Q: The target is a putative bacterial pterin-4-alpha-carbinolamine dehydratase, with this sequence: MHQRLNSTEIDQGLKQLHNWTLDAHNASIHNEWEFDSFKSAMRFFLKIGELAEKLDHHPELLSNFRHIKIRLMTHDAYGLTCKDFELAIEIDQLIKQEFSAHLS

The starting nanobody is: QVQLQESGGGLVQPGGSLRLSCAASGTDISGLALGWYRQAPGKERELVASIFTLDVTLYAESVEGRFTISRDNVKNTLYLQMNSLKPEDTAMYYCRDLNTNSWGQGTQVTVSS

Backbone model:
């Protein structure tokens, strides 16, 4: 059973992230990106799949052409856990390290 | 089931340094998400630093640049290196497994001239 984060822990985590938005019920965080090409968007999508498998934690991952949306939540905890924040941190680092030049 | 024991606290002057240790037993810490919390008198316990399963770290704004979390998988020990200490860092410091509610017993840090 994963421990649900309290509002203070969520706020601390969000300040360390780039452009992630907390929903109105403090139950999920989300972000989105526009890529310069469909190929770049699909490469990002596949890299997210690899991260999700490595961390054994899977996002809501939506693709519309060059637009990618990600929402993170821990279903069994009915909210956010440290697994959500670890995946979000890894996604931010992936963007910074490999995809920043491919964003519109 | 990890068992955690903090040490290394003490009295230190402002500007000084301390290194806290959190010895773990019962399981390997490699692959755990671990954190340091602190609680000052009359305040709620707050997360100070965390290290996640892939060794990514986060810090509270109040300690960023001054504190460093790390782990030594051979010694099965989590560390908090605290530099440039301030009186407001005075608190009981706890280590914790972030996925399970497993806590250490705490070690006192007092920053005072």
């Amino acid at each position: 059973m994963h421990q649900r984060l309290n509002s203070t822990e969520i706020d601390q985590g969000l300040k360390q992230l780039h452009n992630w938005t907390l929903d109105a019920h403090n139950a999920s965080i989300h972000n989105e990106w526009e890529f310069d090409s469909f190929k770049s968007a699909m490469r990002f999508f596949l890299k997210i799949g690899e991260l999700a498998e490595k961390l054994d934690h899977h996002p809501e991952l939506l693709s519309n052409f060059r637009h990618i949306k990600i929402r993170l939540m821990t279903h069994d905890a009915y909210g956010l856990t440290c697994k959500d924040f670890e995946l979000a941190i890894e996604i931010d680092q992936l963007i910074k390290q490999e995809f920043s030049a491919h964003l519109s | 089931q990890v068992q955690l024991q903090e040490s290394g606290g003490g009295l230190v002057q402002p500007g000084g340094s301390l290194r806290l240790s959190c010895a773990a037993s019962g399981t390997d810490i490699s692959g755990l998400a671990l954190g340091w919390y602190r609680q000052a008198p009359g305040k709620e316990r707050e997360l100070v630093a965390s290290i996640f399963t892939l060794d990514v770290t986060l810090y509270a704004e109040s300690v960023e640049g001054r504190f460093t979390i790390s782990r030594d998988n051979v010694k099965n020990t989590l560390y908090l290196q605290m530099n440039s200490l301030k009186p407001e860092d005075t608190a009981m410091y706890y280590c914790r497994d972030l996925n399970t509610n497993s806590w250490g017993q705490g070690t006192q840090v007092t920053v005072s001239s």

A: Every effect described here rests on a model's assessment of a predicted interface, so structures and outcomes alike are computed, not measured.

Q: Numbering sequentially along each chain, the first mutant combines binder edits Leu58Met in CDR2 and Asn99Asp in CDR3. Leu58 rests against target Gln16 and Ile89, while Asn99 only grazes the target's N-terminus, Cys82 and Lys83. Is binding preserved?

A: Preserved and improved, the prediction says, making this the current lead. Met58 adds contact with target Gly13, and Asp99 hydrogen-bonds to target His2 and, backbone to backbone, Gln3. Longer reach or a better-held N-terminus could explain the gain, but neither edit is isolated.

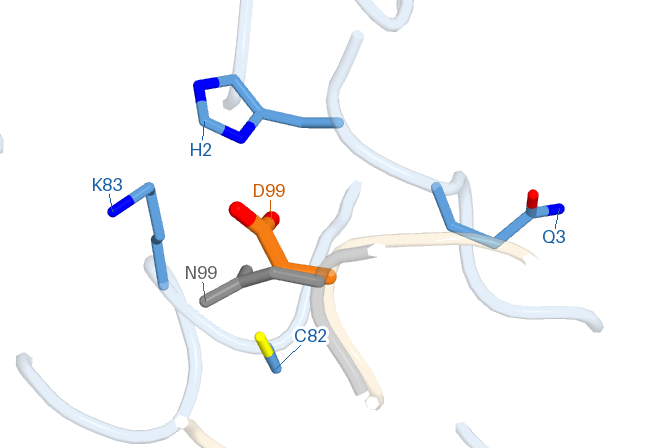
Asn99Asp is shown with the old side chain gray, the new one orange, and target His2, Gln3, Cys82 and Lys83 blue. Here and below, any dashes link polar atoms that lie close in one sampled model; only those that persist from model to model count as bonds in the text.

Q: Binder Tyr59, in CDR2, makes a backbone hydrogen bond to target Gln16, and Asn101, in CDR3, brushes target Gln3. How does Tyr59Phe with Asn101Asp affect affinity?

A: No discernible effect is predicted, so neither is kept. Phe59 retains the backbone bond, which needs no hydroxyl, and Asp101 remains peripheral.

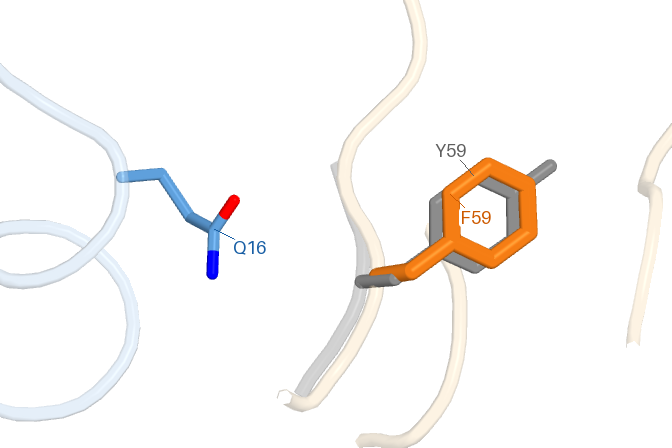
Tyr59Phe is shown beside target Gln16.

Q: Characterise the effect of Tyr59Asn, which removes the ring from that same partner of target Gln16.

A: Neutral: modelled binding is unaltered, and the current lead stands. Asn59 makes the same backbone bond, suggesting that the ring contributes little.

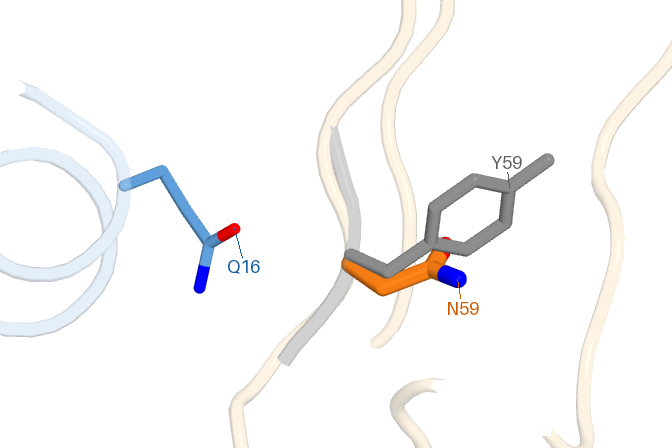
Tyr59Asn is shown beside target Gln16.

Q: Verdict on Tyr59His, again next to target Gln16?

A: Neutral in the prediction, so Tyr59 stays. Histidine also keeps the bond, as fits a position working through its main chain.

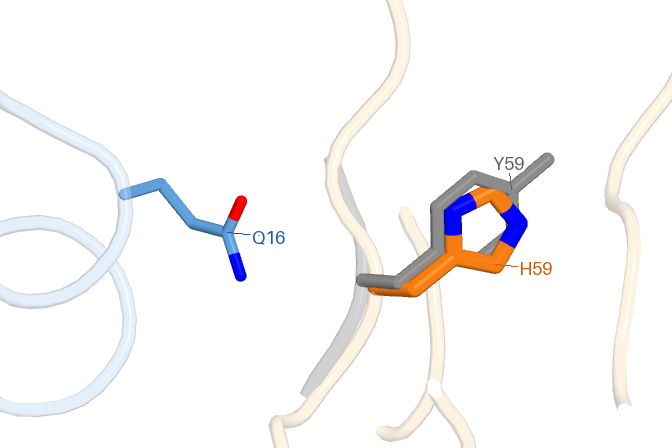
Tyr59His is shown beside target Gln16.

Q: In CDR2, Thr53 hydrogen-bonds to target Glu86 through side chain and backbone. Neighbouring Leu54 adds a backbone bond to it and leans on target Lys54 and Leu55. Does binding survive Thr53Ser with Leu54Met?

A: No, predicted binding is greatly reduced, and the pair is dropped. The binder has no reliable placement from which to read contacts. Losing two branched side chains may loosen the loop, though either edit could be responsible.

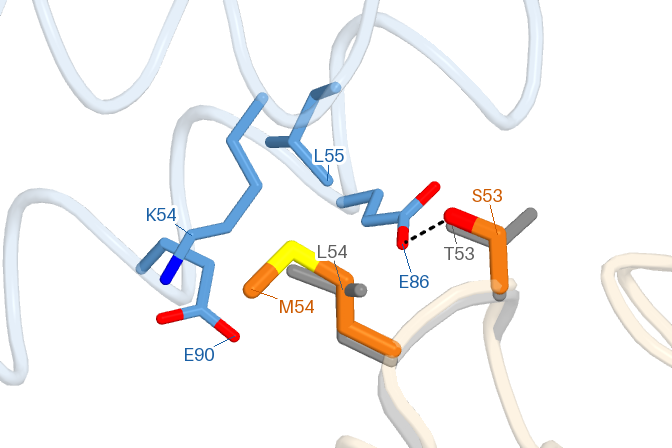
Thr53Ser and Leu54Met appear with target Lys54, Leu55, Glu86 and Glu90.

Q: Binder Asp99 holds target His2 and the backbone of Gln3. Evaluate the effect of Asp99Gly on affinity.

A: Predicted affinity decreases, so Asp99 stays. Glycine keeps the backbone bond to Gln3 but loses both the hydrogen bond and the packing with His2, which suggests that the aspartate side chain itself contributes.

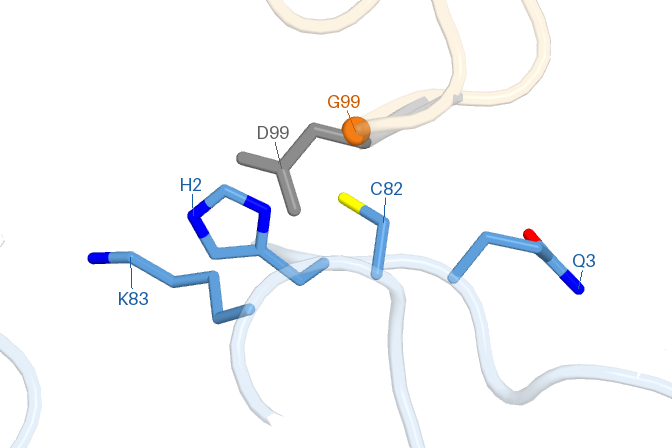
Asp99Gly appears with target His2, Gln3, Cys82 and Lys83.

Q: Val56, in CDR2, sits against target Ile89. How would you characterise Val56Ile?

A: Unfavourable: computed binding suffers, and the edit is set aside. Ile56 touches target Glu90 as well as Ile89, but extra hydrocarbon beside a carboxylate is probably a poor match. More contact need not help.

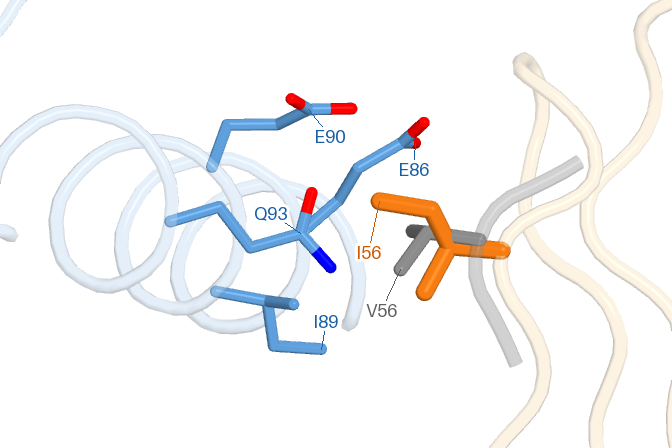
Val56Ile is drawn among target Glu86, Ile89, Glu90 and Gln93.

Q: Phe52, in CDR2, lies across target Cys82, Glu86 and Ile89. Verdict on Phe52Leu?

A: Strongly detrimental in the model, so Phe52 remains. No dependable binding arrangement emerges. Leucine is still hydrophobic, but likely cannot cover this helix face as a broad, flat ring does.

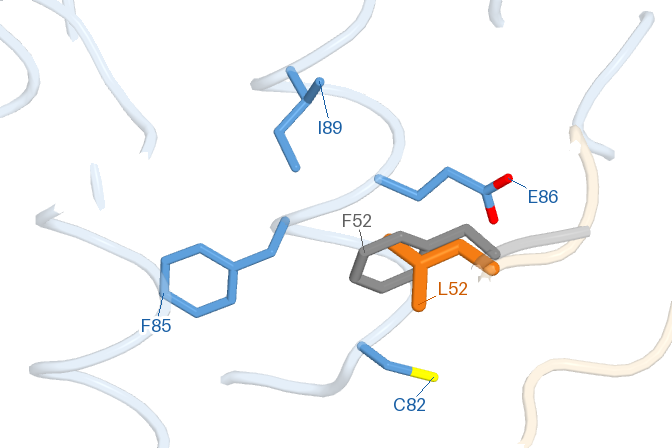
Phe52Leu is drawn with target Cys82, Phe85, Glu86 and Ile89.

Q: Ala33, in CDR1, just reaches target Cys82, and Leu98, in CDR3, presses against it. Is binding preserved with Ala33Pro plus Leu98Ile?

A: No, it is predicted to fall sharply, and both are discarded. The complex is too uncertain to inspect. Proline might distort CDR1, or isoleucine's branching might fit poorly, but their effects cannot be separated.

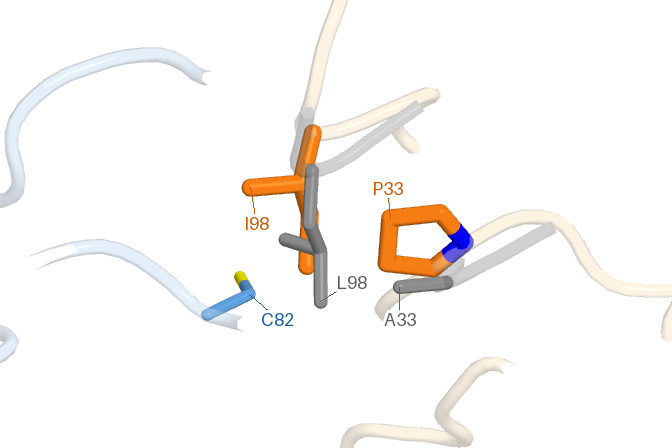
Ala33Pro and Leu98Ile are shown with target Cys82.

Q: Evaluate Leu98Phe alone, at that same contact with target Cys82.

A: Expected affinity decreases steeply, leaving the current lead unchanged. The model cannot place this mutant with confidence; perhaps the ring is too bulky for the interface as it stands.

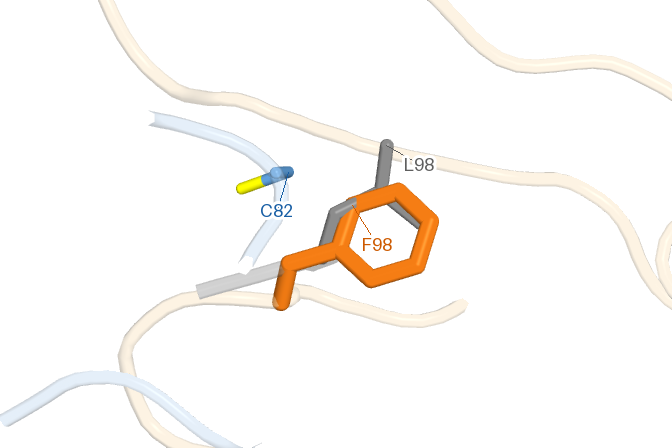
Leu98Phe is shown with target Cys82.

Q: Characterise Ala33Ile, which enlarges the binder residue that only skims target Cys82.

A: Favourable: predicted binding improves, and this becomes the current lead. Ile33 meets target Cys82, Lys83 and Glu86, probably filling space that alanine leaves empty. Nearby, binder Leu54 gains contact with target Glu90, and binder Asp99 with Cys82. Binder Phe52 leaves Cys82, however, and the backbone bonds from binder Leu54 and Tyr59 disappear.

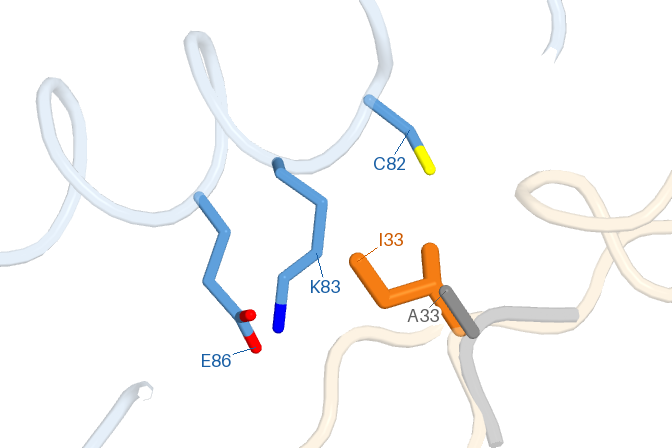
Ala33Ile appears beside target Cys82, Lys83 and Glu86.

Q: Arg96, in CDR3, forms a salt bridge with target Glu9. Verdict on Arg96Gln?

A: Severely detrimental, as computed, so arginine stays. There is no trustworthy pose, but neutral glutamine cannot form a salt bridge, suggesting that this charge pair anchors the binder.

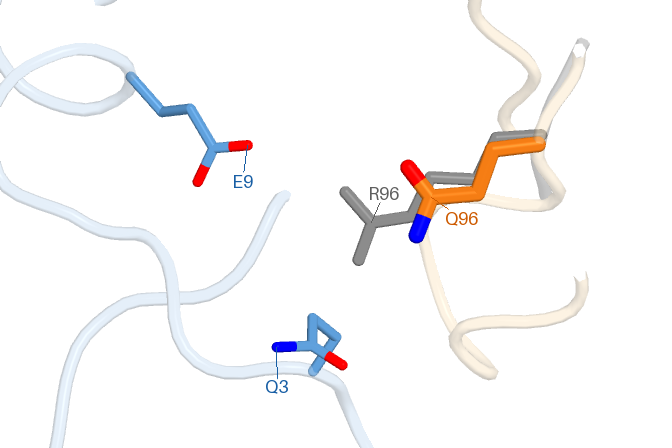
Arg96Gln appears with target Gln3 and Glu9.

Q: Binder Val56 still rests on target Ile89. Is binding preserved in the Val56Ser mutant?

A: Preserved and greatly improved in the prediction, so Ser56 joins the current lead. It trades that packing for a hydrogen bond to target Glu90. Binder Met58 also reaches target Leu17, and binder Tyr59 regains its bond to target Gln16. A small hydroxyl donor seems to suit this acidic neighbour, which also fits isoleucine's poorer showing.

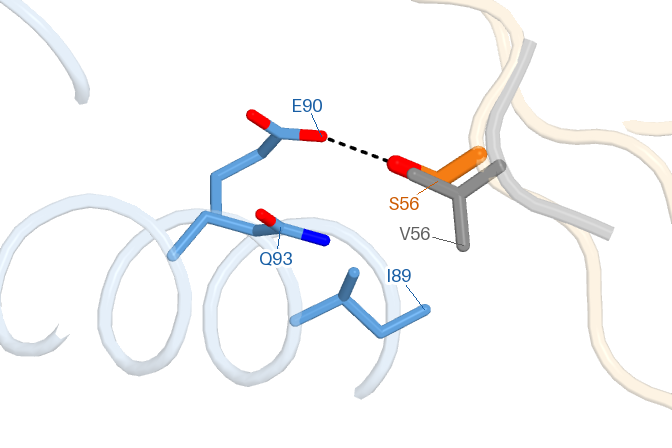
Val56Ser is drawn with target Ile89, Glu90 and Gln93.

Q: Leu32, in CDR1, has no persistent contact with the target. What does Leu32His do to affinity?

A: Modelled affinity decreases greatly, and the edit is rejected. His32 makes no lasting contact either. Binder Arg96 and Asn101 now engage target Gln3, but binder Tyr37, Met58 and Asp99 lose their respective links to target Glu9, Leu17 and Gln3. The effect looks indirect: leucine may support the loops from within.

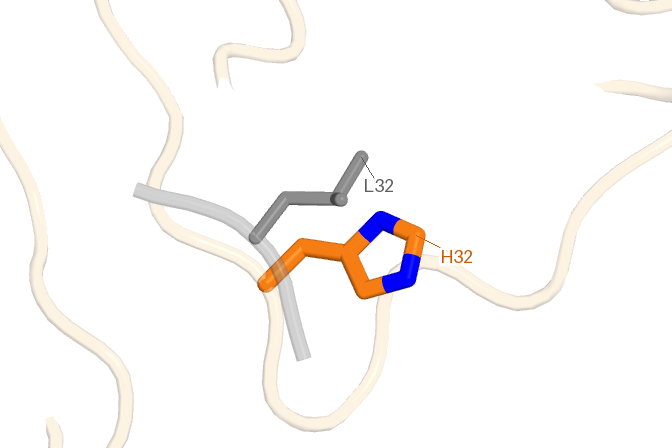
Leu32His is shown with no target residue close enough to draw.

Q: Gly31, in CDR1, also lacks a steady target contact, while binder Leu98 touches target Cys82. Characterise Gly31Lys together with Leu98Phe.

A: Neutral: expected binding is essentially unaltered, and neither is adopted. Lys31 finds no regular partner and Phe98 lies against Cys82, while binder Asp99 lets go of target Gln3, Cys82 and Lys83. The contacts don't explain why Phe98 is now tolerated; either the updated lead or Lys31 could matter.

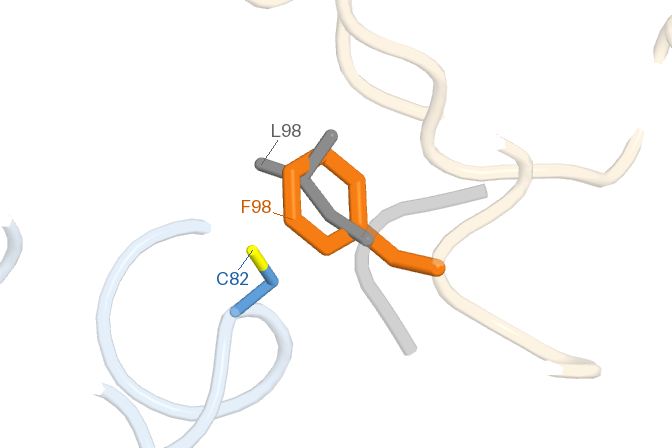
Leu98Phe is drawn next to target Cys82.

Q: Verdict on Leu98Phe, at the target Cys82 contact, paired instead with Leu34Met, at a CDR1 position with no consistent target partner?

A: Detrimental by prediction, so the current lead holds. Phe98 meets Cys82 and Met34 stays unengaged. Binder Phe52 regains Cys82, but binder Ile33 loses target Glu86, and binder Asp99 leaves Cys82 and shifts its backbone bond from target Gln3 to Met1. This rearrangement may be the cost, though neither edit can be singled out.

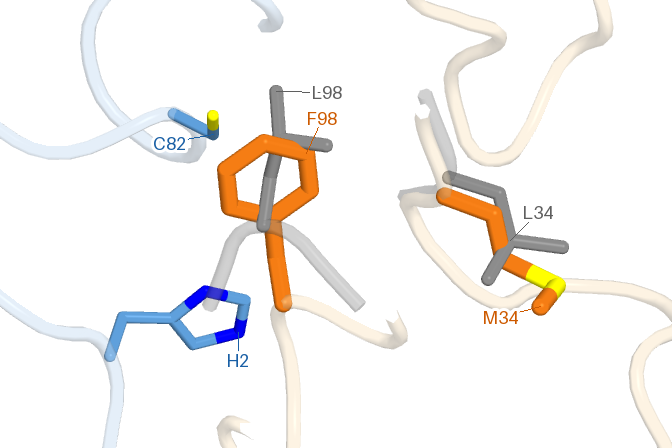
Leu34Met and Leu98Phe appear with target His2 and Cys82.

Q: Binder Leu54 nestles against target Lys54, Leu55 and Glu90. Is binding preserved with Leu54Trp?

A: No, computed binding is much reduced, and leucine is retained. No convincing complex forms in the model. The large indole plausibly overfills a space that accommodates leucine.

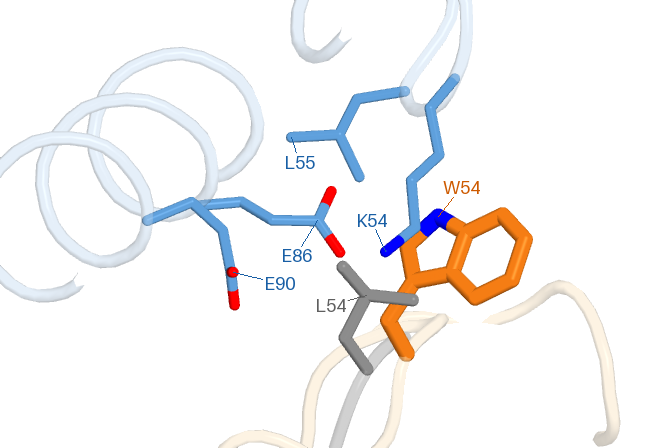
Leu54Trp is shown among target Lys54, Leu55, Glu86 and Glu90.

Q: Binder Phe52 now covers target Phe85, Glu86 and Ile89. Evaluate the effect of Phe52Tyr.

A: There is no discernible effect on predicted affinity, so Phe52 stays. Tyrosine keeps those contacts and adds target Cys82. Set beside the leucine result, this suggests that the aromatic ring matters and the hydroxyl is merely tolerated.

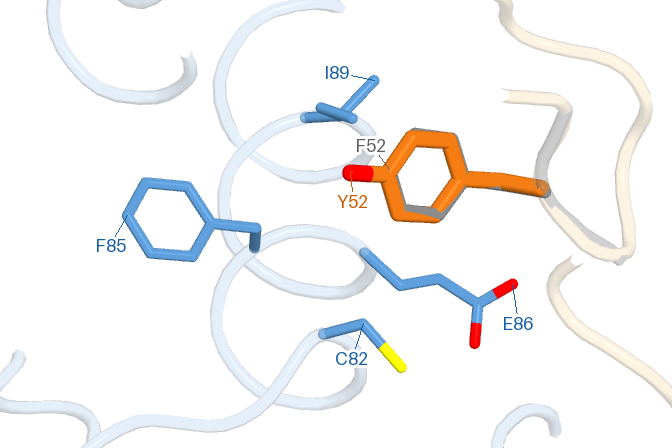
Phe52Tyr is shown with target Cys82, Phe85, Glu86 and Ile89.

Q: Binder Thr53 grips target Glu86 through backbone and hydroxyl, while Thr100, in CDR3, scarcely reaches target Gln3. Characterise Thr53Pro with Thr100Asn.

A: Very unfavourable: modelled binding suffers badly, and neither is kept. The pose is unresolved. Proline has neither a backbone NH nor a hydroxyl to offer Glu86, making it a plausible cause, but Thr100Asn cannot be excluded.

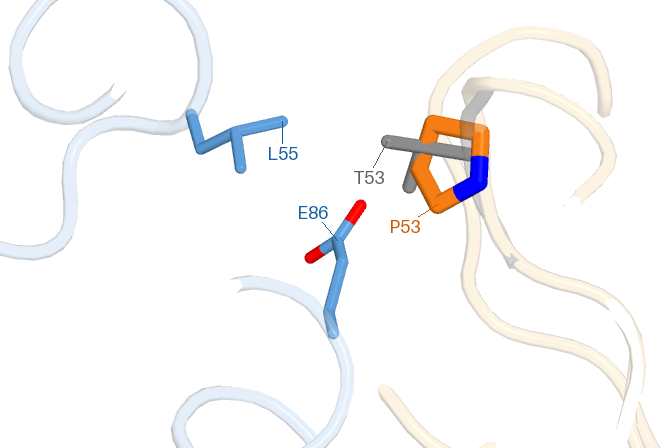
Thr53Pro is drawn with target Leu55 and Glu86.

Q: Which design comes out best overall?

A: The one carrying Ala33Ile, Val56Ser, Leu58Met and Asn99Asp. Its interface is confidently modelled, and it is predicted to bind far better than the start. Its sequence is: QVQLQESGGGLVQPGGSLRLSCAASGTDISGLILGWYRQAPGKERELVASIFTLDSTMYAESVEGRFTISRDNVKNTLYLQMNSLKPEDTAMYYCRDLDTNSWGQGTQVTVSS

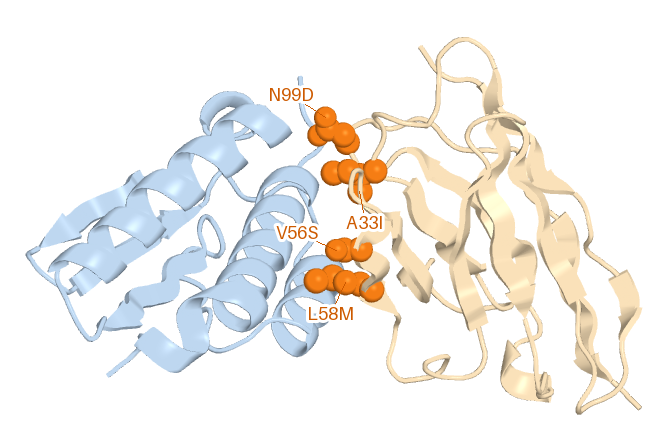
The whole final complex shows the target in pale blue, the binder in pale orange, and side chains that differ from the start as orange spheres.

Q: What does this target want from a binder?

A: The predictions favour well-fitted packing along the target helix running through Cys82 and Ile89. On the binder, that means an aromatic ring at 52, isoleucine at 33 and leucine at 54. Leucine is the safest choice at 98, where phenylalanine's effect depends on context. Met58 reaches across to a second target helix, though its separate contribution is unknown.

They also favour polar partners for the target's glutamates: binder Arg96 and framework Tyr37 for Glu9, Thr53 for Glu86, and a small donor, Ser56, for Glu90. Binder Asp99 holds the target's N-terminus, while position 59 bonds through its backbone and accepts varied side chains.

They argue against removing the binder's charge at 96, the ring at 52 or the side chain at 99, and against hydrophobic bulk at 56 or tryptophan at 54. Replacing Thr53 looks risky, although that evidence comes only from paired edits. Binder Leu32 is also worth keeping, since even a residue with no steady target contact can matter greatly to predicted binding.